# Substitutions in a Nanobody Against an Oxidative Damage Protection Protein

The target is a bacterial oxidative damage protection protein; the sequence shown may be one domain of it. The binder is a nanobody of 124 residues, a single antibody domain that usually recognizes its partner through three loops, CDR1, CDR2 and CDR3. Residues are numbered sequentially along each chain.

Target sequence: MATLKCSRCGQEREAVTNVAFYTGDVKDKLMANACQVCWDEWIKMQIMIINEYRLNLMDPKTDEFLNKQVLAFFNLDGGAKQASVDYVPPEGAE

Starting binder sequence: QVQLQESGGGLVQTGGSLRLSCKASGRTRWIFWMAWSRQAPGKQREFVASINSLDGKTYYSGSVKGRFTVSRDNAKETVYLQMNDLKPEDSAVYYCAADSNYDLGPYSEDYAYWGRGTQVTVSS

In silico complex, binder last:
């Protein structure tokens, strides 16, 4: 079982093995830095974000928004992303 | 929008096997459920099998459980239905379906996206 020091919880735990819904650079960062326990927490958070913000899953801005949120959740966004960023999620509901 | 294309149907004798494929294209990143349903002449379309993208769990109707296996490849854009020990009662047009509603459920027929279907005919 491969382990890593998780970038979110700081614990040495089993690494995530499959990061559904994410590709490219975001996938690579998650595979290198996320434990399975925190990934399961992210999946629950992602569903809540989609519902609460009424995100339109057909809108490419939703993809970009969720990419940023998962990187922030795992402390992989450079840390400086930060209280001053004005991001308005896409208007979501149909 | 999501487009679905089934393939792999055909004529097979009783006891035989077929493998159906369903390729999804378009805005596929957020598909939470994919499923197979079938419709025989003069009958209502009925649920066959489904797979959840979040956890990979699979679900089957009672009539196909133990004989059919739904799966997906690592690309997550193709779903398969392996059909073993086929019976004449399995003859139907088989449809692929997909949906972005995470709460759809394992046995629902309320899919937003449907393929055009592929014919499976099982001879005696």
């Amino acid at each position: 079982m491969a382990t890593l020091k998780c970038s979110r919880c700081g614990q040495e735990r089993e690494a995530v093995t499959n990061v559904a819904f994410y590709t490219g650079d975001v996938k690579d960062k998650l595979m290198a830095n996320a434990c399975q326990v925190c990934w399961d927490e992210w999946i629950k958070m992602q569903i809540m974000i989609i519902n609460e913000y009424r995100l339109n899953l057909m809108d490419p801005k939703t993809d970009e928004f969720l990419n940023k949120q998962v990187l922030a959740f795992f402390n992989l966004d450079g840390g400086a992303k930060q209280a001053s960023v004005d991001y308005v999620p896409p208007e979501g509901a149909e | 929008q999501v487009q679905l294309q089934e393939s792999g149907g055909g004529l097979v004798q009783t006891g035989g096997s077929l493998r159906l494929s369903c390729k999804a294209s378009g805005r596929t990143r957020w598909i939470f459920w994919m499923a197979w349903s079938r419709q025989a002449p003069g009958k209502q379309r009925e649920f066959v099998a489904s797979i959840n993208s979040l956890d990979g769990k699979t679900y089957y109707s009672g009539s196909v459980k133990g004989r059919f296996t739904v799966s997906r490849d690592n690309a997550k854009e193709t779903v398969y239905l392996q059909m073993n020990d086929l019976k004449p009662e399995d003859s139907a047009v088989y449809y692929c379906a997909a949906d972005s509603n995470y709460d759809l459920g394992p046995y629902s027929e309320d899919y937003a996206y449907w393929g055009r279907g592929t014919q499976v005919t099982v001879s005696s």

The site considered here combines target helices and loops. The helices supply Trp39, Ile43, Gln46, Ile47, Ile50, Asn51, Asp63, Leu66 and Asn67; the loops supply Asn18, Ala20, Phe21, Tyr22, Leu57 and Met58. It is largely greasy and aromatic, with an acidic residue, Asp63, and several polar amides.

The structures and the binding outcomes alike were computed from predicted interfaces; none has been measured. Each design below was compared with the incumbent, the best design up to that point.

## Leu54 to Ser

Residue 54 lies in CDR2. The starting design had no reliably predicted arrangement on the target, so no contacts can be assigned to Leu54. This substitution exchanged a greasy side chain for a small polar one.

The modeled complex suggested that Leu54 to Ser, versus the starting design, tightened binding to the target by a plain margin, and it became the incumbent. Ser54 now packed against target Phe21. Without a dependable earlier pose to compare, the contacts cannot say why the change helped.

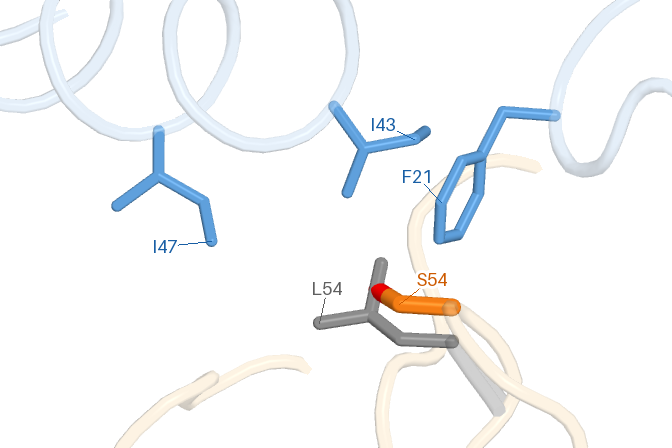
Close-up of Leu54 to Ser, with the old side chain in gray, the new one in orange, and target residues Phe21, Ile43 and Ile47 in blue. Only one of the repeated predictions is pictured each time, with dashes for its possible hydrogen bonds; the text follows the consensus of the predictions, so the two can differ.

## Arg27 to Leu

In the incumbent, Arg27 of CDR1 hydrogen-bonded to the backbone of target Leu57, packed on Met58 and formed a salt bridge with Asp63. Leucine is greasy and uncharged.

With Arg27 to Leu, the binder was predicted to bind the target far less avidly, and the incumbent stayed. The model no longer gave a trustworthy placement of the binder, so there are no new contacts to read. A likely reason is that leucine cannot replace arginine's charge or hydrogen bonding.

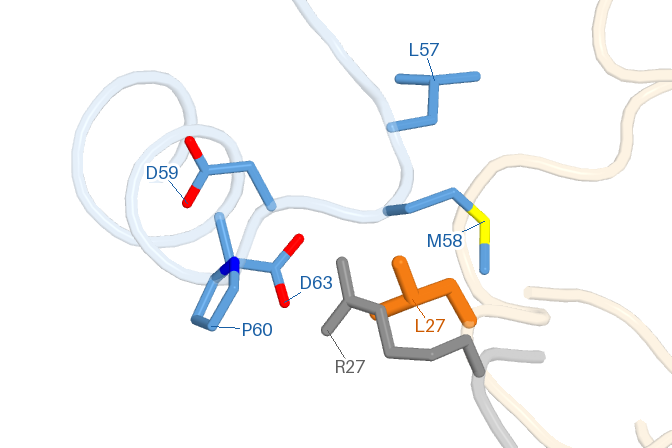
Close-up of Arg27 to Leu, with target residues Leu57, Met58, Asp59, Pro60 and Asp63.

## Arg29 to Lys

Arg29, also in CDR1, hydrogen-bonded to the backbone of target Phe21 and to Asn67, and packed against Phe21, Tyr22 and Asp63. Lysine keeps the positive charge but has a smaller, differently shaped polar end.

The predicted affinity of the Arg29 to Lys variant decreased sharply, and the design was set aside. Its pose, too, was not dependable. Since the charge was retained, the loss suggests that charge alone is not enough here, and that arginine's greater capacity for hydrogen bonding may matter.

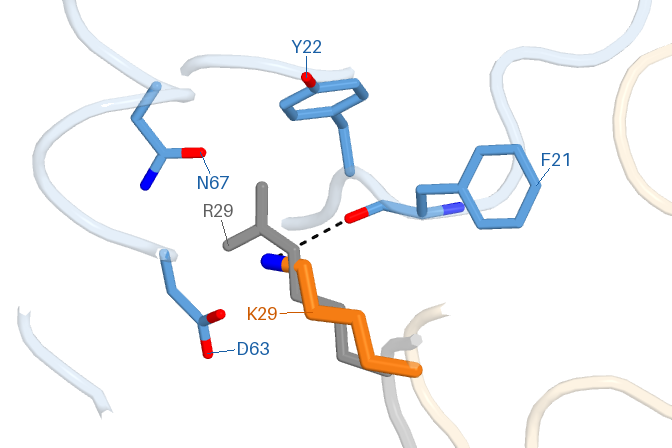
Close-up of Arg29 to Lys, with target residues Phe21, Tyr22, Asp63 and Asn67.

## Tyr113 to Phe

Tyr113 sits late in CDR3 and had no lasting contact with the target. Phenylalanine keeps the aromatic ring and removes the hydroxyl.

With Tyr113 to Phe, predicted binding held about steady, and the incumbent was retained. Phe113 made no lasting contact either, which fits a position where losing a hydroxyl costs the interface little.

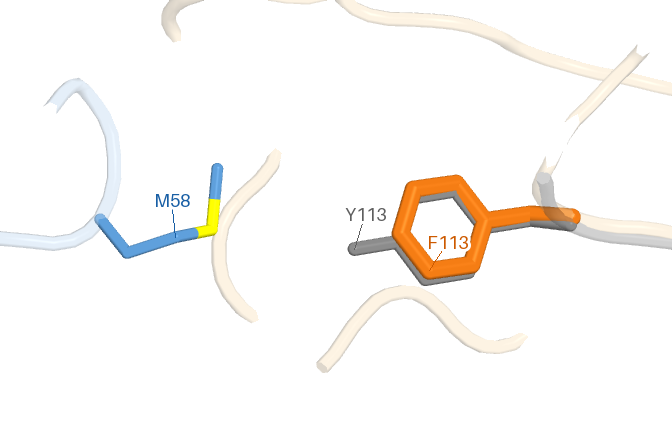
Close-up of Tyr113 to Phe, with target residue Met58.

## Ser100 to Arg

Ser100 of CDR3 only grazed target Leu57. The substitution put a long, positively charged side chain in place of a very short one.

Predicted affinity following Ser100 to Arg turned out plainly higher, and this design became the incumbent. Arg100 packed on Leu57 and Met58. Elsewhere, Arg29 gained a salt bridge with Asp63 and Trp30 packed on Tyr22, while Gln1, Arg29 and Ser54 lost their packing on Met58, Tyr22 and Phe21 respectively. The extra reach of arginine probably contributed, although the neighboring shifts blur its share.

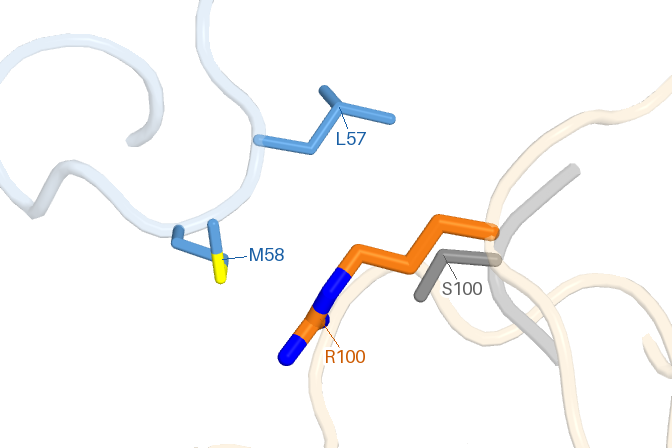
Close-up of Ser100 to Arg, with target residues Leu57 and Met58.

## Phe32 to Thr

Phe32 of CDR1 packed against target Phe21 and Ile47. Threonine is smaller, more polar and lacks an aromatic ring.

For Phe32 to Thr and predicted binding to the target, the direction was downward, by a plain margin, so the incumbent stood. Thr32 still packed on Phe21 but no longer on Ile47. The smaller side chain probably covered less of this greasy surface.

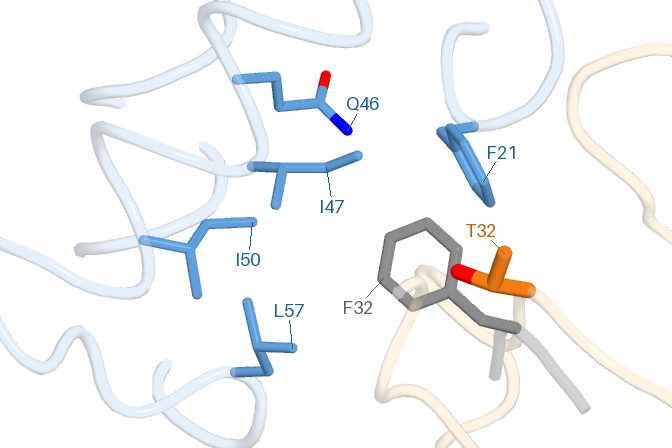
Close-up of Phe32 to Thr, with target residues Phe21, Gln46, Ile47, Ile50 and Leu57.

## Arg27 to Pro

Position 27 was now tried with proline. In the current incumbent, Arg27 hydrogen-bonded to the backbone of target Leu57, Met58 and Asp59, packed on Met58 and held its salt bridge with Asp63.

The modeled complex suggested that Arg27 to Pro, versus the incumbent, greatly loosened binding to the target, and the substitution was not kept. Once more the binder had no credible placement. Like leucine, proline has no charged group to offer Asp63, which may explain much of the loss.

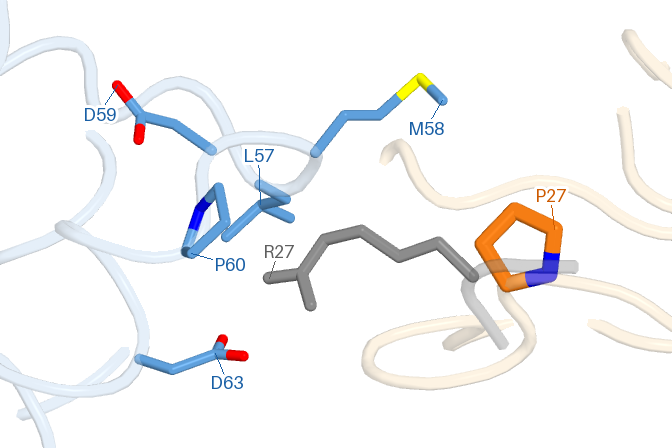
Close-up of Arg27 to Pro, with target residues Leu57, Met58, Asp59, Pro60 and Asp63.

## Asp103 to Met

Asp103 in CDR3 came only marginally close to target Asn51. Methionine replaced its negative charge with a longer, greasy side chain.

With Asp103 to Met, the binder was predicted to bind the target much as before, and the incumbent was unchanged. Met103 settled into no lasting contact. Little was at stake in the original touch, which may be why its loss did not register.

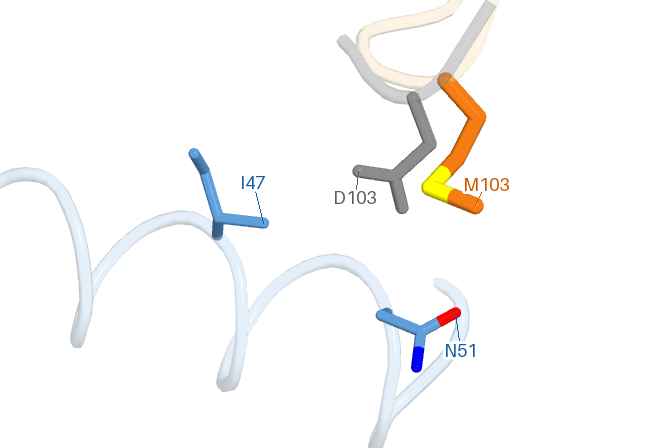
Close-up of Asp103 to Met, with target residues Ile47 and Asn51.

## Tyr113 to Asp

Tyr113 now brushed target Met58, a little more than it had done earlier. Aspartate removes the ring altogether and adds a negative charge.

The predicted affinity of the Tyr113 to Asp variant was roughly maintained, and the incumbent remained in place. Asp113 had no lasting target contact. Together with the phenylalanine result, this suggests a position at the margin of the interface, tolerant of quite different side chains.

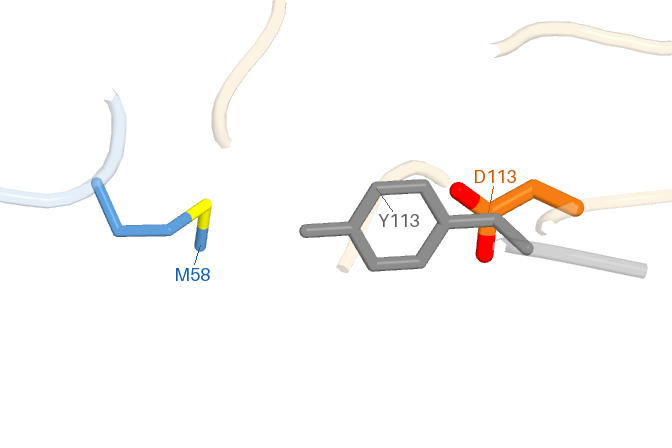
Close-up of Tyr113 to Asp, with target residue Met58.

## Ser53 to Met

Ser53 of CDR2 packed on target Phe21. Methionine is longer, flexible and nonpolar.

With Ser53 to Met, predicted binding improved plainly, and the design became the incumbent. Met53 packed on the same Phe21, while the salt bridge between Arg29 and Asp63 was lost. A larger nonpolar side chain is a natural partner for an aromatic one, and this probably outweighed the lost salt bridge.

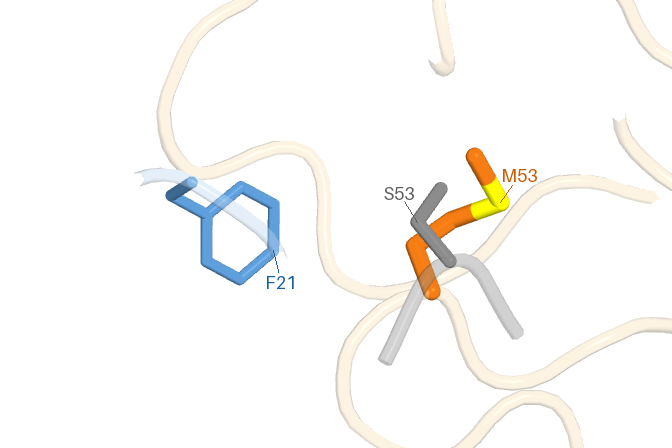
Close-up of Ser53 to Met, with target residue Phe21.

## Arg100 to Trp

Arg100, introduced earlier in CDR3, packed on target Leu57 and Met58. Tryptophan is large and aromatic, but carries no charge.

Predicted affinity following Arg100 to Trp turned out far lower, and arginine was kept. Trp100 packed on Ile50 and Leu57, so it did find greasy partners. However, Arg27 lost its hydrogen bond to the backbone of Met58, Phe32 its packing on Ile50, and Met53 its packing on Phe21. The bulky ring may have disturbed these neighbors.

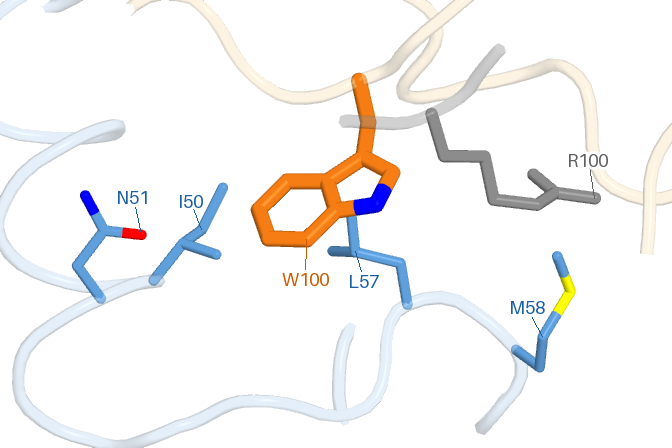
Close-up of Arg100 to Trp, with target residues Ile50, Asn51, Leu57 and Met58.

## Lys57 to Ser

Lys57 belongs to CDR2 and had no lasting contact with the target. Serine is shorter and uncharged.

For Lys57 to Ser and predicted binding to the target, there was essentially no change in either direction, and the incumbent stayed. Ser57 made no lasting contact either, consistent with a position away from the interface.

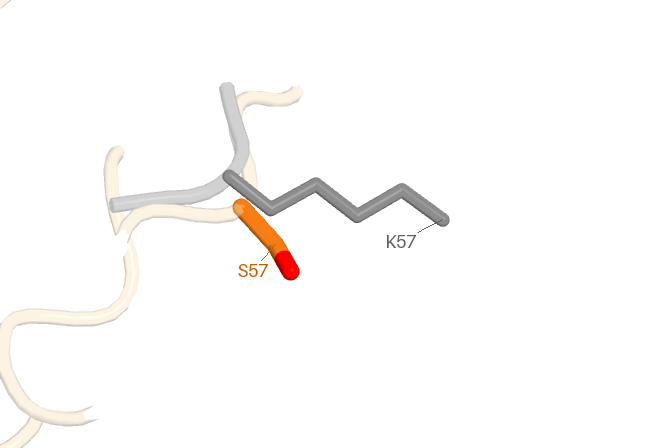
Close-up of Lys57 to Ser, where no target residue is close enough to be drawn.

## Tyr102 to Asp

Tyr102 of CDR3 packed its aromatic side chain on target Ile47. Aspartate is smaller and negatively charged.

The modeled complex suggested that Tyr102 to Asp, versus the incumbent, loosened binding to the target severely, so tyrosine was retained. Asp102 had only a faint contact with Ile47. A charged group is a poor match for a greasy isoleucine, which probably accounts for at least part of the loss.

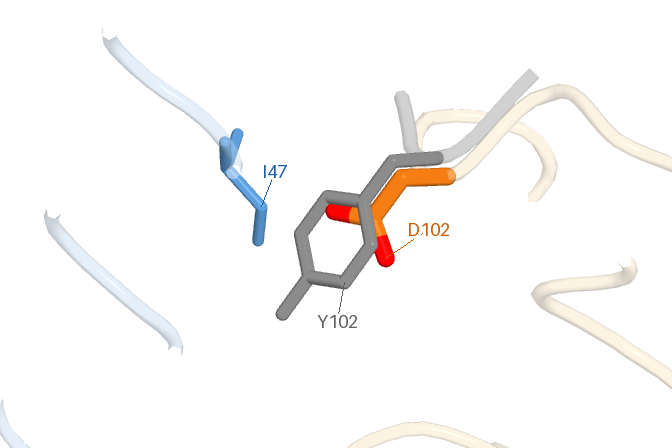
Close-up of Tyr102 to Asp, with target residue Ile47.

## Ile31 to Leu

Ile31 in CDR1 made slight contact with target Phe21. Leucine has the same atoms in a different branching pattern, so size and greasiness hardly change.

With Ile31 to Leu, the binder was predicted to bind the target more avidly, by a plain margin, and this design became the incumbent. Leu31 touched Phe21 as lightly as before. Nearby, Phe32 gained packing on Leu57 and Ser54 on Ile43, while Arg27 lost its hydrogen bond to the backbone of Met58. Any benefit may therefore be indirect, through these neighbors.

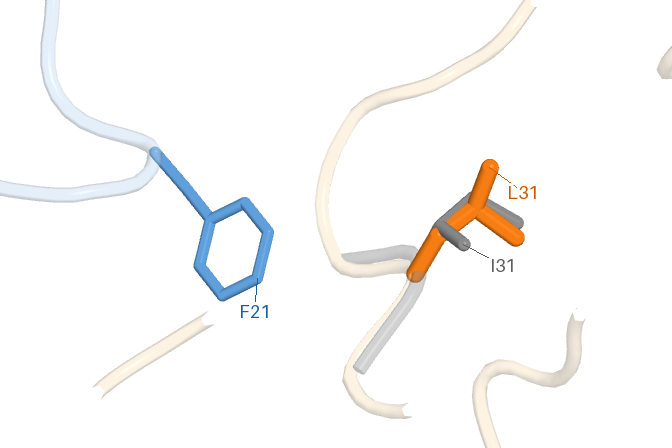
Close-up of Ile31 to Leu, with target residue Phe21.

## Arg29 to Ser

Arg29 again hydrogen-bonded to the backbone of target Phe21 and to Asn67, and packed on Phe21, Tyr22 and Asp63. Serine is short and uncharged.

The predicted affinity of the Arg29 to Ser variant decreased greatly, and the incumbent held. Ser29 only skimmed Phe21 and Asp63. Arg27 regained a hydrogen bond to the backbone of Met58, but Phe32 lost its packing on Leu57. Serine is probably too short to replace what arginine reached.

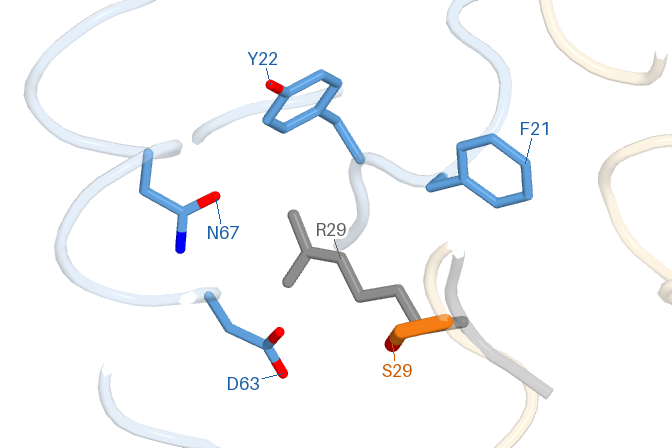
Close-up of Arg29 to Ser, with target residues Phe21, Tyr22, Asp63 and Asn67.

## Met34 to Asn

Met34, in CDR1, had no lasting contact with the target. Asparagine is polar where methionine is greasy.

With Met34 to Asn, predicted binding held about steady, and the incumbent was not replaced. Asn34 made no lasting contact. Arg27 regained its hydrogen bond to the backbone of Met58, yet this brought no discernible gain.

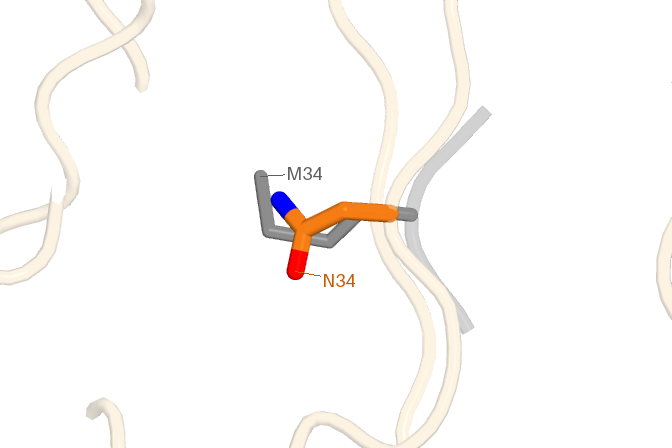
Close-up of Met34 to Asn, where no target residue is close enough to be drawn.

## The best design

The best design carries Leu54 to Ser, Ser100 to Arg, Ser53 to Met and Ile31 to Leu. It was predicted to be far better than the starting design, with moderate confidence in its interface.

Final binder sequence: QVQLQESGGGLVQTGGSLRLSCKASGRTRWLFWMAWSRQAPGKQREFVASINMSDGKTYYSGSVKGRFTVSRDNAKETVYLQMNDLKPEDSAVYYCAADRNYDLGPYSEDYAYWGRGTQVTVSS

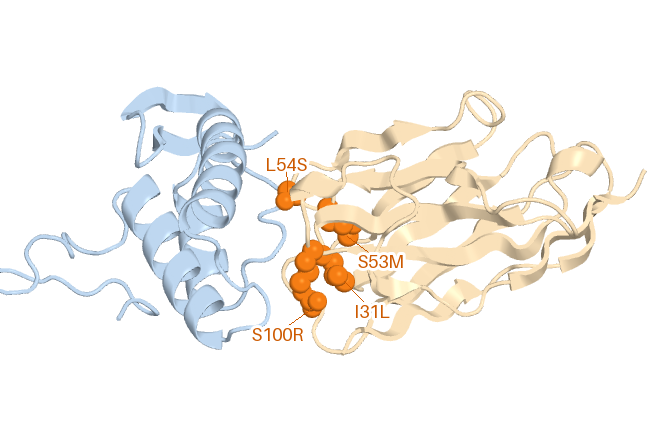
The whole final complex, with the target in pale blue, the binder in pale orange, and the side chains that differ from the start as orange spheres.

## What this target wants from a binder

The predictions favor a CDR1 that joins positive charge to aromatic surface. Arginine is favored at position 27, where leucine and proline both failed badly, and at position 29, where neither lysine nor serine sufficed. Phe32 is preferred over threonine against the target's greasy patch. Trp30 contacts Phe21, Tyr22, Gln46, Leu57, Leu66 and Asp63 in the final model, but was never varied, so its importance is only inferred.

In CDR2, the predictions favor methionine over serine at position 53, facing Phe21, and serine over leucine at position 54, for reasons that remain unclear. In CDR3, they favor a long, flexible arginine at position 100, over both serine and tryptophan, and an aromatic tyrosine rather than an acidic aspartate at position 102, beside Ile47. Leucine is preferred at position 31, perhaps through its neighbors.

What to avoid, on these predictions, is removing the CDR1 arginines, placing acid against Ile47, or assuming that a bulkier ring always helps. Positions 34, 57, 103 and 113 tolerated the changes tried, and so offer room for adjustments made for other reasons.